Designing a minibinder for a DUF1573 domain-containing protein

The surface that this binder covers is a patch of strands and adjoining loops on a DUF1573 domain-containing protein from Cytophagales. The binder is a helical miniprotein of 74 residues.

Target sequence: MMLFVVAAFAQQQKDAAVNGPQITFEETEFNFGDIKQGEKVEHIFAFKNTGTAPLVLSNVLTTCGCTASEWPKEPLAPGKTAQIKVTFNSAGKMGVQNKVVTIVSNAVNAQEQVKMVGNIVPNNAAGR

Starting binder: SNAIYRQLLESNMDKDDFISFAKQLAEFGSPTARRLYEEFKANYGTLSEEEMRRRMLEKMPEILREMGLDPEAQ

Co-folded model of the target and the binder:
Amino acid sequence: MMLFVVAAFAQQQKDAAVNGPQITFEETEFNFGDIKQGEKVEHIFAFKNTGTAPLVLSNVLTTCGCTASEWPKEPLAPGKTAQIKVTFNSAGKMGVQNKVVTIVSNAVNAQEQVKMVGNIVPNNAAGR
Amino acid sequence: SNAIYRQLLESNMDKDDFISFAKQLAEFGSPTARRLYEEFKANYGTLSEEEMRRRMLEKMPEILREMGLDPEAQ
């Protein structure tokens, strides 16, 4: 008869004890197509806490022209879903865009990224 | 590794991107990033993209620490 009490005491199964918070996006890239310079694009990136502990978002970092809003400030329980609203203002930009958003959290995947891609075409309102 | 570090190393950022990124890091609580932001704005015409990247990489450990992130996390 093997006695198993020693295995619980040895603490060598670190992988089994730790999953922590995890952030999982269903969609990591949104293509806004062609827009005229000066137009704004808005998209909601939905995510889930696929981990085993409360998920807390601390920062949402964007590249030039993007604003992130409406993301949860309170802890998100395991299995629950939430949203980040990203707005891109195309004023002062032209051509193909690849706008990365980094979500900083207490998750084991602490700095997940989503992106908005698309193309800005001229607004020829001044021309004939 | 730290995705912010990786994004900075791997992305093709222009001067406006460096300025915008430094501004956001400053707003998230990094005084060091705020100084970089002011330096980049003040020297826009004389600093190259390569110089802005180099300065940002040099200060990134301090910036991450100021934001409460471990600059050596894996």
């Amino acid at each position: 008869m093997m006695l198993f009490v020693v295995a619980a005491f040895a603490q060598q199964q670190k992988d089994a004890a730790v999953n922590g918070p995890q952030i999982t996006f269903e969609e990591t890239e949104f293509n806004f197509g062609d827009i005229k310079q000066g137009e704004k694009v808005e998209h909601i990136f939905a995510f889930k806490n696929t981990g085993t502990a409360p998920l807390v978002l601390s920062n949402v970092l964007t590249t030039c022209g993007c604003t992130a809003s409406e993301w949860p400030k309170e802890p998100l329980a395991p299995g629950k879903t939430a949203q980040i609203k990203v707005t891109f203002n195309s004023a002062g930009k032209m051509g193909v865009q690849n706008k990365v958003v980094t979500i900083v959290s207490n998750a084991v995947n602490a700095q997940e990224q989503v992106k908005m891609v698309g193309n800005i075409v001229p607004n020829n309102a001044a021309g004939r | 590794s730290n995705a912010i570090y990786r994004q900075l190393l791997e992305s093709n950022m222009d001067k406006d991107d460096f300025i915008s990124f430094a501004k956001q890091l400053a707003e998230f609580g990094s005084p060091t990033a705020r100084r970089l932001y002011e330096e980049f704005k003040a020297n826009y015409g004389t600093l190259s993209e390569e110089e802005m990247r180099r300065r940002m990489l040099e200060k990134m450990p301090e910036i991450l620490r100021e934001m409460g992130l471990d600059p050596e996390a894996q």

All structures and outcomes here are computed rather than measured, each effect coming from a comparison of modelled interfaces. Edits always name binder residues. Each design is made from, and compared with, the incumbent, the best binder so far.

Design 1. In helix 2, binder Ser20 grazes target Cys64, and binder Leu25 rests on target Leu61. Does p.Ser20Ala/p.Leu25Ala improve or worsen predicted binding?

Result: It worsens it, and the starting binder stays. No reliable pose emerges. Lost cover over target Leu61 is a plausible cause, but the two edits cannot be separated.

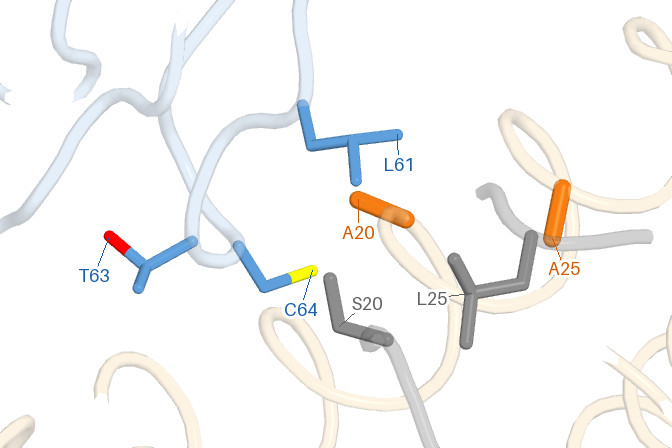
The p.Ser20Ala/p.Leu25Ala edits, with old side chains in gray, new ones in orange, and target Leu61, Thr63 and Cys64 in blue. The close-ups each come from a single predicted structure, whose polar contacts are dashed; some don't hold up in repeat predictions, and the text doesn't count them.

Design 2. Binder Gln7, in helix 1, lies against target Val100 and hydrogen-bonds to target Thr102. What consequence does p.Gln7Met have for predicted binding?

Result: Predicted binding becomes stronger, and the edit is carried forward. Methionine contacts target Leu61, Thr62, Thr63, Val100 and Thr102, while binder Asn12 gains a hydrogen bond to the backbone of target Asn98. A flexible nonpolar chain probably suits this methyl-rich patch better than an amide.

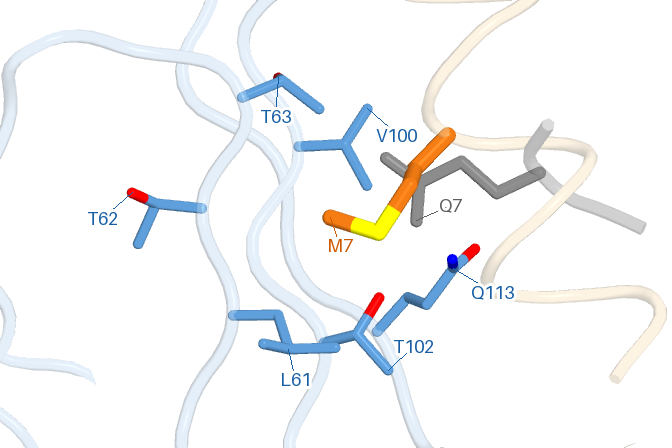
The p.Gln7Met edit among target Leu61, Thr62, Thr63, Val100 and Thr102.

Design 3. Binder Ser11, in the loop after helix 1, nestles against target Thr63 and hydrogen-bonds to it and to the backbone of target Asn98. What do you predict p.Ser11Tyr does to target engagement?

Result: Much weaker engagement is predicted, so the incumbent stays. Tyrosine trades those contacts for target Val100, and binder Met7 loses target Leu61 and Thr102. The ring seems too large for the site.

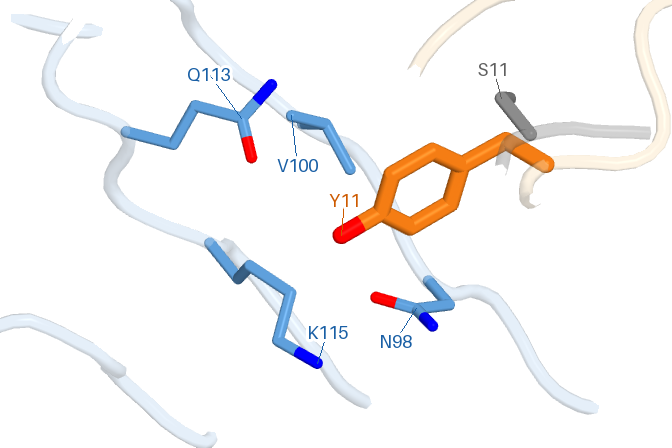
The p.Ser11Tyr edit near target Asn98, Val100, Gln113 and Lys115, with the old binder laid onto the new pose.

Design 4. In helix 1, binder Ile4 touches target Leu61 and Gln111, while binder Met7 spans the patch around target Val100. Is p.Ile4Leu/p.Met7Glu bad news for predicted binding?

Result: Yes, very bad news, and neither edit is kept. Leucine contacts target Gln111 and Gln113, and glutamate leaves the patch for a salt bridge with target Lys115. Burying a charge there would probably be costly, although either edit could be responsible.

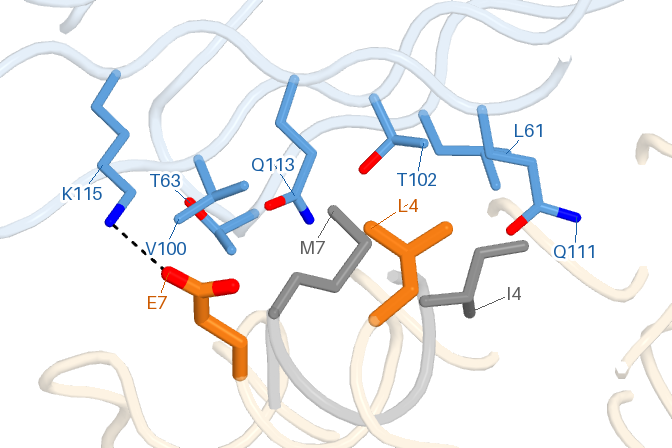
The p.Ile4Leu/p.Met7Glu edits with target Leu61, Val100, Gln111, Gln113 and Lys115.

Design 5. Binder Ile4 leans on target Leu61 and Gln111. In the binder's loop, Asn12 hydrogen-bonds to the backbone of target Val96 and Asn98, and its own backbone bonds to target Asn98 and Lys99. Is complex formation favoured or disfavoured by p.Ile4Val/p.Asn12Tyr?

Result: Strongly disfavoured in the prediction, and both edits are dropped. The binder has no dependable placement. Valine offers less nonpolar surface and tyrosine lacks the amide, so both may contribute.

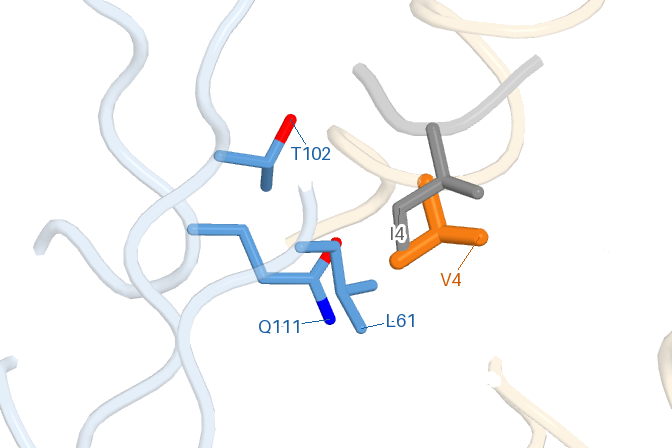
The p.Ile4Val edit beside target Leu61, Thr102 and Gln111.

Design 6. The edit p.Ile4Ser changes only the binder's isoleucine, which meets target Leu61 and Gln111. Is this variant a stronger binder?

Result: No, it is predicted to be far weaker and is set aside. With no trustworthy pose to inspect, the likely explanation is that small, polar serine cannot replace a branched hydrocarbon against target Leu61.

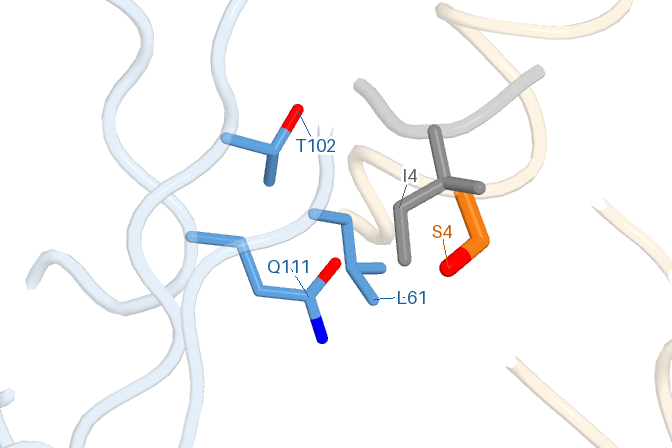
The p.Ile4Ser edit beside target Leu61, Thr102 and Gln111.

Design 7. Binder Asp14, in the loop, forms a salt bridge with target Lys93. Can you tell whether p.Asp14Asn improves or worsens binding?

Result: It worsens predicted binding, and aspartate stays. Asparagine only brushes target Lys93, and binder Ser11 and Asn12 lose hydrogen bonds to the target. Since the side chains are similar in size, the negative charge probably helps hold the loop in place.

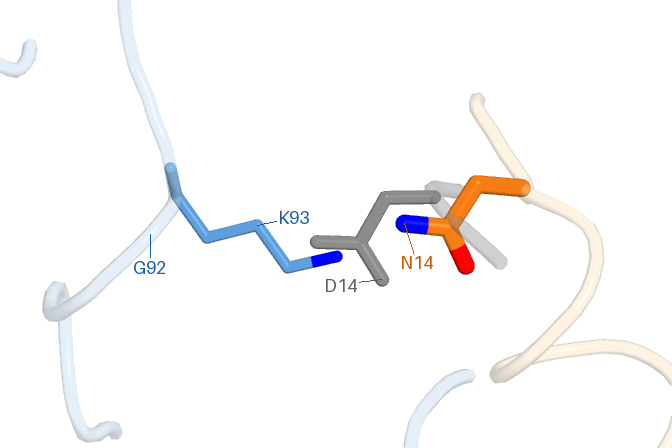
The p.Asp14Asn edit next to target Gly92 and Lys93.

Design 8. Binder Asn12 ties the loop to target Val96, Asn98 and Lys99 through hydrogen bonds. What consequence does p.Asn12Phe have for binding?

Result: Computed binding becomes much weaker, and the incumbent stands. No convincing complex forms in the model. A phenyl ring cannot reproduce the amide's bonds to the target backbone, and its bulk may also crowd the loop.

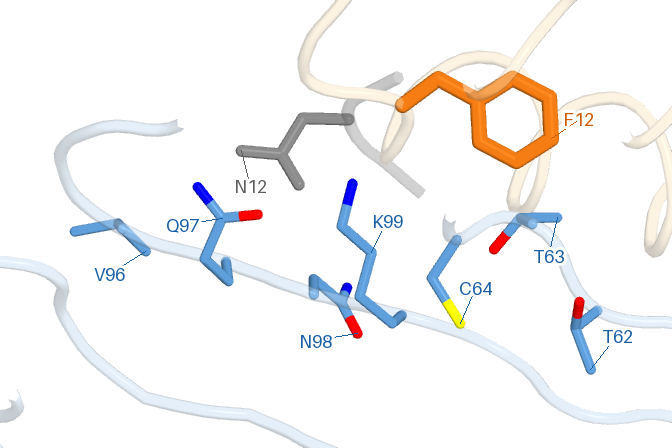
The p.Asn12Phe edit near target Val96, Gln97, Asn98 and Lys99, with the variant laid onto the earlier design's pose.

Design 9. Binder Arg6, in helix 1, scarcely reaches target Gln113. Binder Gln24, in helix 2, lies on target Leu61 and hydrogen-bonds to the backbone of target Thr62. How do you expect p.Arg6Gln/p.Gln24Arg to affect target engagement?

Result: Weaker engagement is predicted, and the pair is discarded. Binder Gln6 makes no lasting contact, while binder Arg24 bonds to target Asn59 and the backbone of target Val60. Binder positions 24 and 28 both lose target Leu61, which may outweigh the new bonds, though neither edit is tested alone.

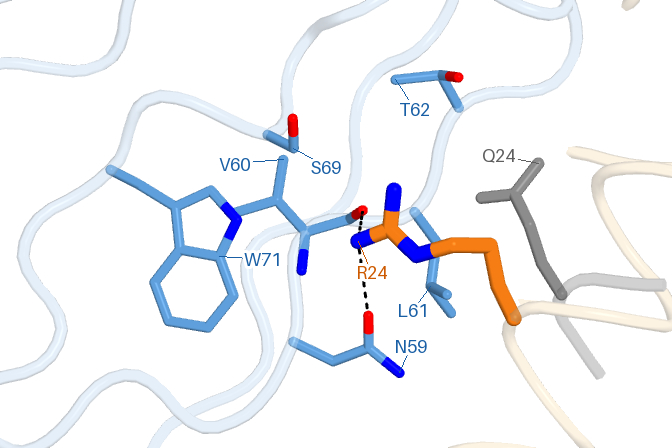
The p.Gln24Arg edit with target Asn59, Val60, Leu61 and Thr62.

Design 10. Binder Ser11 hydrogen-bonds to target Thr63 and the backbone of target Asn98. Is p.Ser11Gln bad news for modelled binding?

Result: Yes, by a wide margin, so serine stays. Glutamine keeps the backbone bond and still touches target Thr63, but no longer hydrogen-bonds to it. Neighbouring binder Asn12 also loses bonds. As with tyrosine, a larger side chain appears to unsettle the loop.

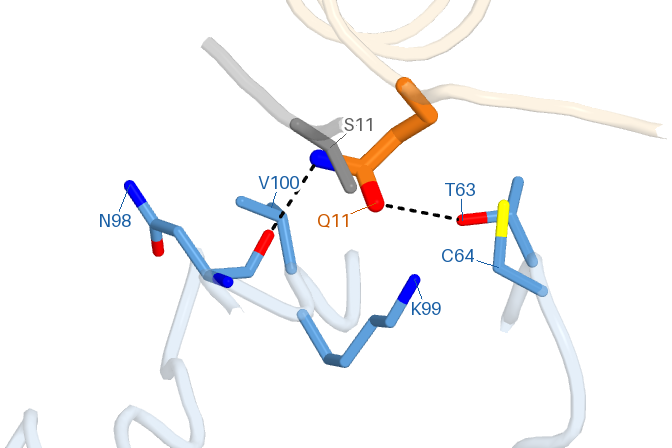
The p.Ser11Gln edit among target Thr63, Asn98, Lys99 and Val100.

Design 11. Binder loop residues Ser11 and Met13 both press against target Thr63. Does p.Ser11Asn/p.Met13Leu favour or disfavour complex formation?

Result: Formation is predicted to be heavily disfavoured, and the incumbent remains. The pose is too uncertain to read. The outcome fits a need for a small residue at binder position 11, but the leucine may share the blame.

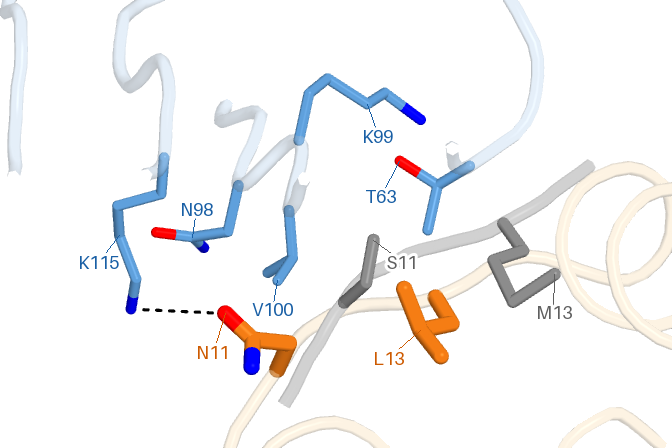
The p.Ser11Asn/p.Met13Leu edits near target Thr63, Asn98, Lys99 and Val100.

Design 12. Binder Met7 reaches across target Leu61, Thr62, Thr63, Val100 and Thr102. Is the p.Met7Leu variant a stronger binder?

Result: No, its modelled binding is far weaker, and methionine stays. Leucine retains only target Thr63 and Val100, and binder Asn12 and Met13 lose contacts too. Being nonpolar is evidently insufficient, and the site seems to need methionine's long, unbranched shape.

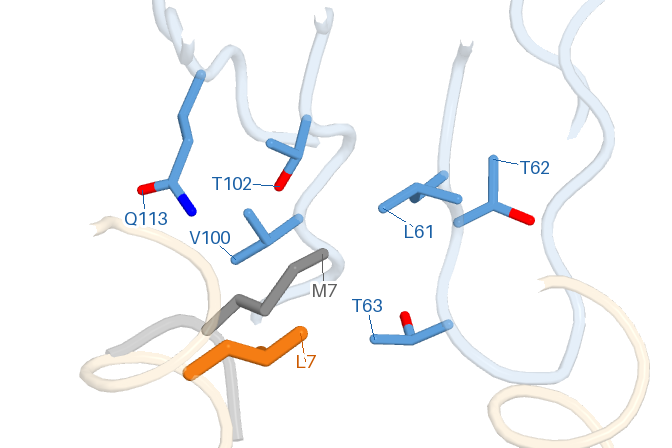
The p.Met7Leu edit among target Leu61, Thr62, Thr63, Val100 and Thr102.

Design 13. Binder Asp17, in helix 2, sits against target Thr63 and Cys64 and forms salt bridges with target Lys93 and Lys99. Does p.Asp17Asn improve or worsen predicted binding?

Result: It worsens it greatly and is not kept. The model finds no reliable arrangement. Asparagine preserves the size but removes the charge, which suggests that pairing with the target's lysines matters most here.

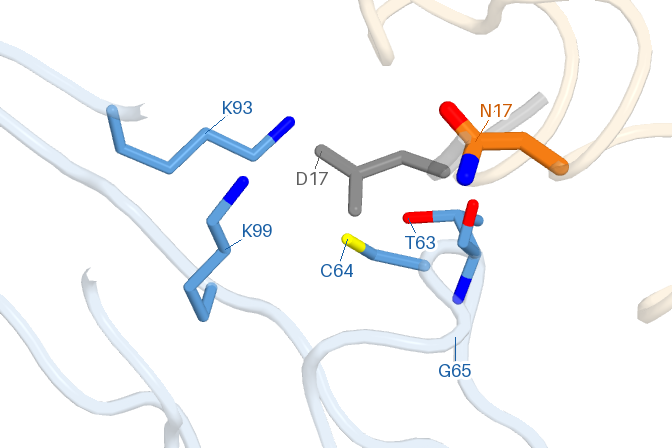
The p.Asp17Asn edit with target Thr63, Cys64, Lys93 and Lys99.

Design 14. The edit p.Asp17His puts an imidazole ring in place of the same binder carboxylate, beside target Lys93 and Lys99. What is the consequence for binding?

Result: Predicted binding becomes much weaker, and aspartate stays. Again the pose is unresolved. Histidine is bulkier and mostly neutral, so, like asparagine, it presumably cannot replace the salt bridges.

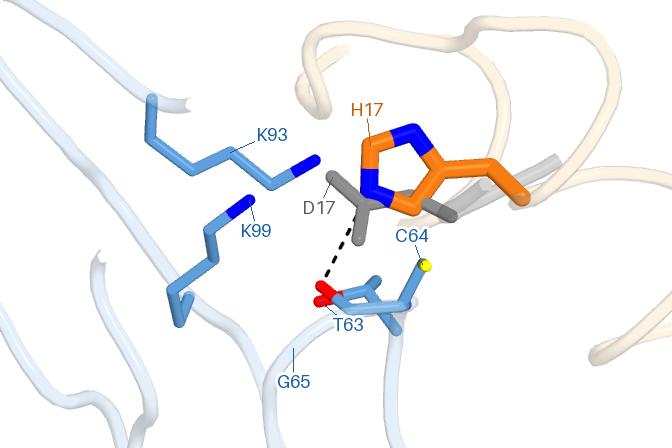
The p.Asp17His edit with target Thr63, Cys64, Lys93 and Lys99.

Design 15. Binder Met7 covers the patch around target Val100, and binder Phe28, in helix 2, touches target Asn59, Leu61 and Val104. What do you predict for target engagement with p.Met7Gln/p.Phe28Arg?

Result: Engagement is expected to weaken, and both edits are dropped. Glutamine hydrogen-bonds to target Thr102 and the backbone of target Leu61 and Val100, while arginine keeps only target Asn59. Undoing the earlier gain at binder position 7 could explain the loss, so arginine's share is unclear.

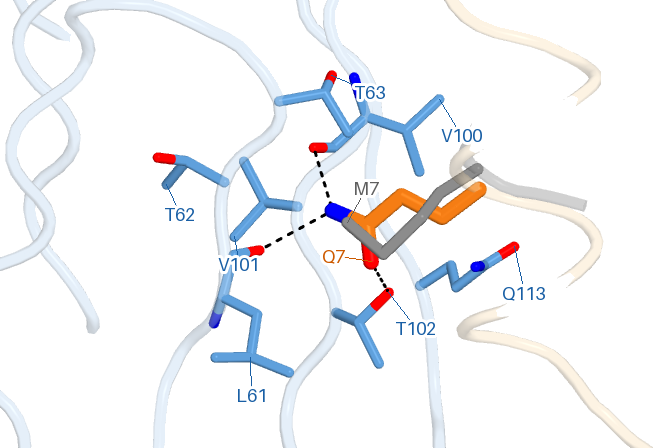
The p.Met7Gln edit among target Leu61, Thr63, Val100 and Thr102.

Design 16. Binder Phe28 lies over target Asn59, Leu61 and Val104, whereas binder Ala42, in helix 3, has no persistent target contact. Is p.Phe28Met/p.Ala42Arg bad news for predicted binding?

Result: No, it is good news, and both edits enter the incumbent. Methionine touches target Asn59 and Leu61, and arginine finds no regular partner on the target. The contacts do not explain the gain, and neither edit can be credited alone.

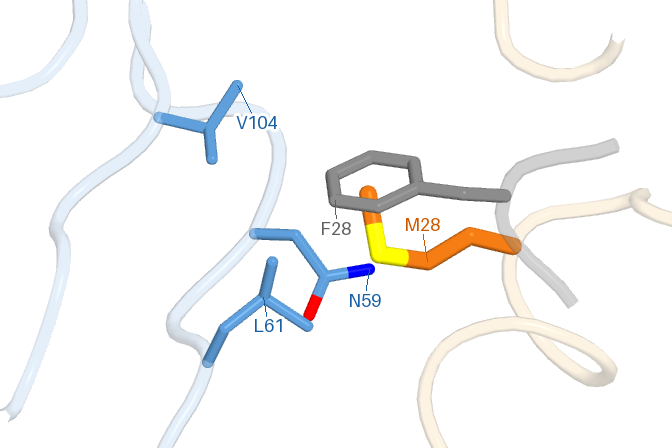
The p.Phe28Met edit beside target Asn59, Leu61 and Val104.

Design 17. Binder Ala3, in helix 1, touches target Gln111 and Gln113 and hydrogen-bonds to them through its backbone. Binder Glu66, in helix 4, makes no sustained target contact. Is complex formation favoured or disfavoured by p.Ala3Phe/p.Glu66Asp?

Result: Favoured in the prediction, and both edits are carried forward. Phenylalanine lies across target Leu61, Thr102, Val104 and Gln111, while aspartate stays out of the interface. Burial of nonpolar surface by the ring is a plausible reason, although the edits come together.

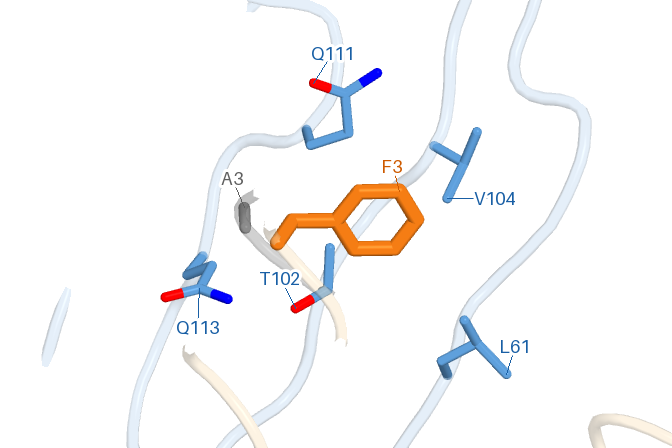
The p.Ala3Phe edit with target Leu61, Thr102, Val104, Gln111 and Gln113.

Design 18. Binder Phe3 covers target Leu61, Thr102, Val104 and Gln111, and binder Glu62, in helix 4, has no stable target partner. Is the p.Phe3Ala/p.Glu62Gln variant a stronger binder?

Result: No, it is predicted to be weaker, and the incumbent holds. Alanine returns to target Gln111 and Gln113, and the new glutamine makes no lasting contact. This supports a role for the ring, though the second edit again prevents a clean test.

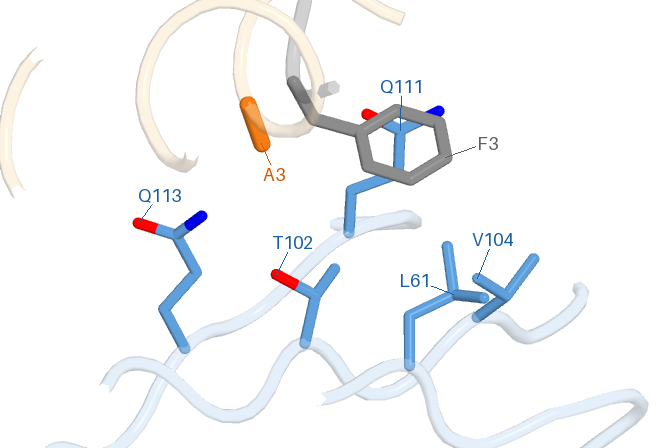
The p.Phe3Ala edit with target Leu61, Thr102, Val104, Gln111 and Gln113.

The best binder overall is design 17, which carries p.Ala3Phe/p.Gln7Met/p.Phe28Met/p.Ala42Arg/p.Glu66Asp. It is predicted to bind far better than the starting binder, and its interface is modelled with confidence.

Final binder: SNFIYRMLLESNMDKDDFISFAKQLAEMGSPTARRLYEEFKRNYGTLSEEEMRRRMLEKMPEILRDMGLDPEAQ

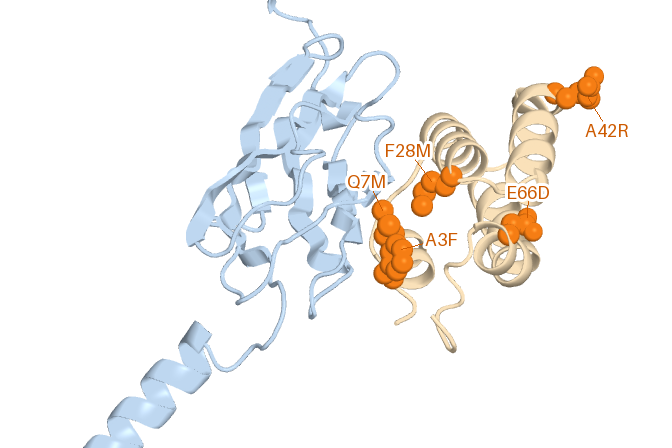
The whole final complex, with the target in pale blue, the binder in pale orange, and side chains that differ from the start as orange spheres.

The predictions favour nonpolar cover over target Leu61, Val100, Thr102 and Val104. On the binder, that means a long, flexible methionine at position 7, isoleucine at 4 and probably an aromatic ring at 3. Binder Gln24, Leu25 and Met28 complete the cover of target Leu61, though these positions are tested only in paired edits.

Beside that patch, the predictions favour a precise polar fit: a small serine at binder position 11 for target Thr63 and Asn98, asparagine at 12 for the target backbone, and negative charges at 14 and 17, both facing target Lys93 and the latter also target Lys99. The binder changes to avoid are a small polar residue at 4, leucine's branching and probably charge at 7, extra bulk at 11, an aromatic ring at 12, and loss of the charge at 14 or 17.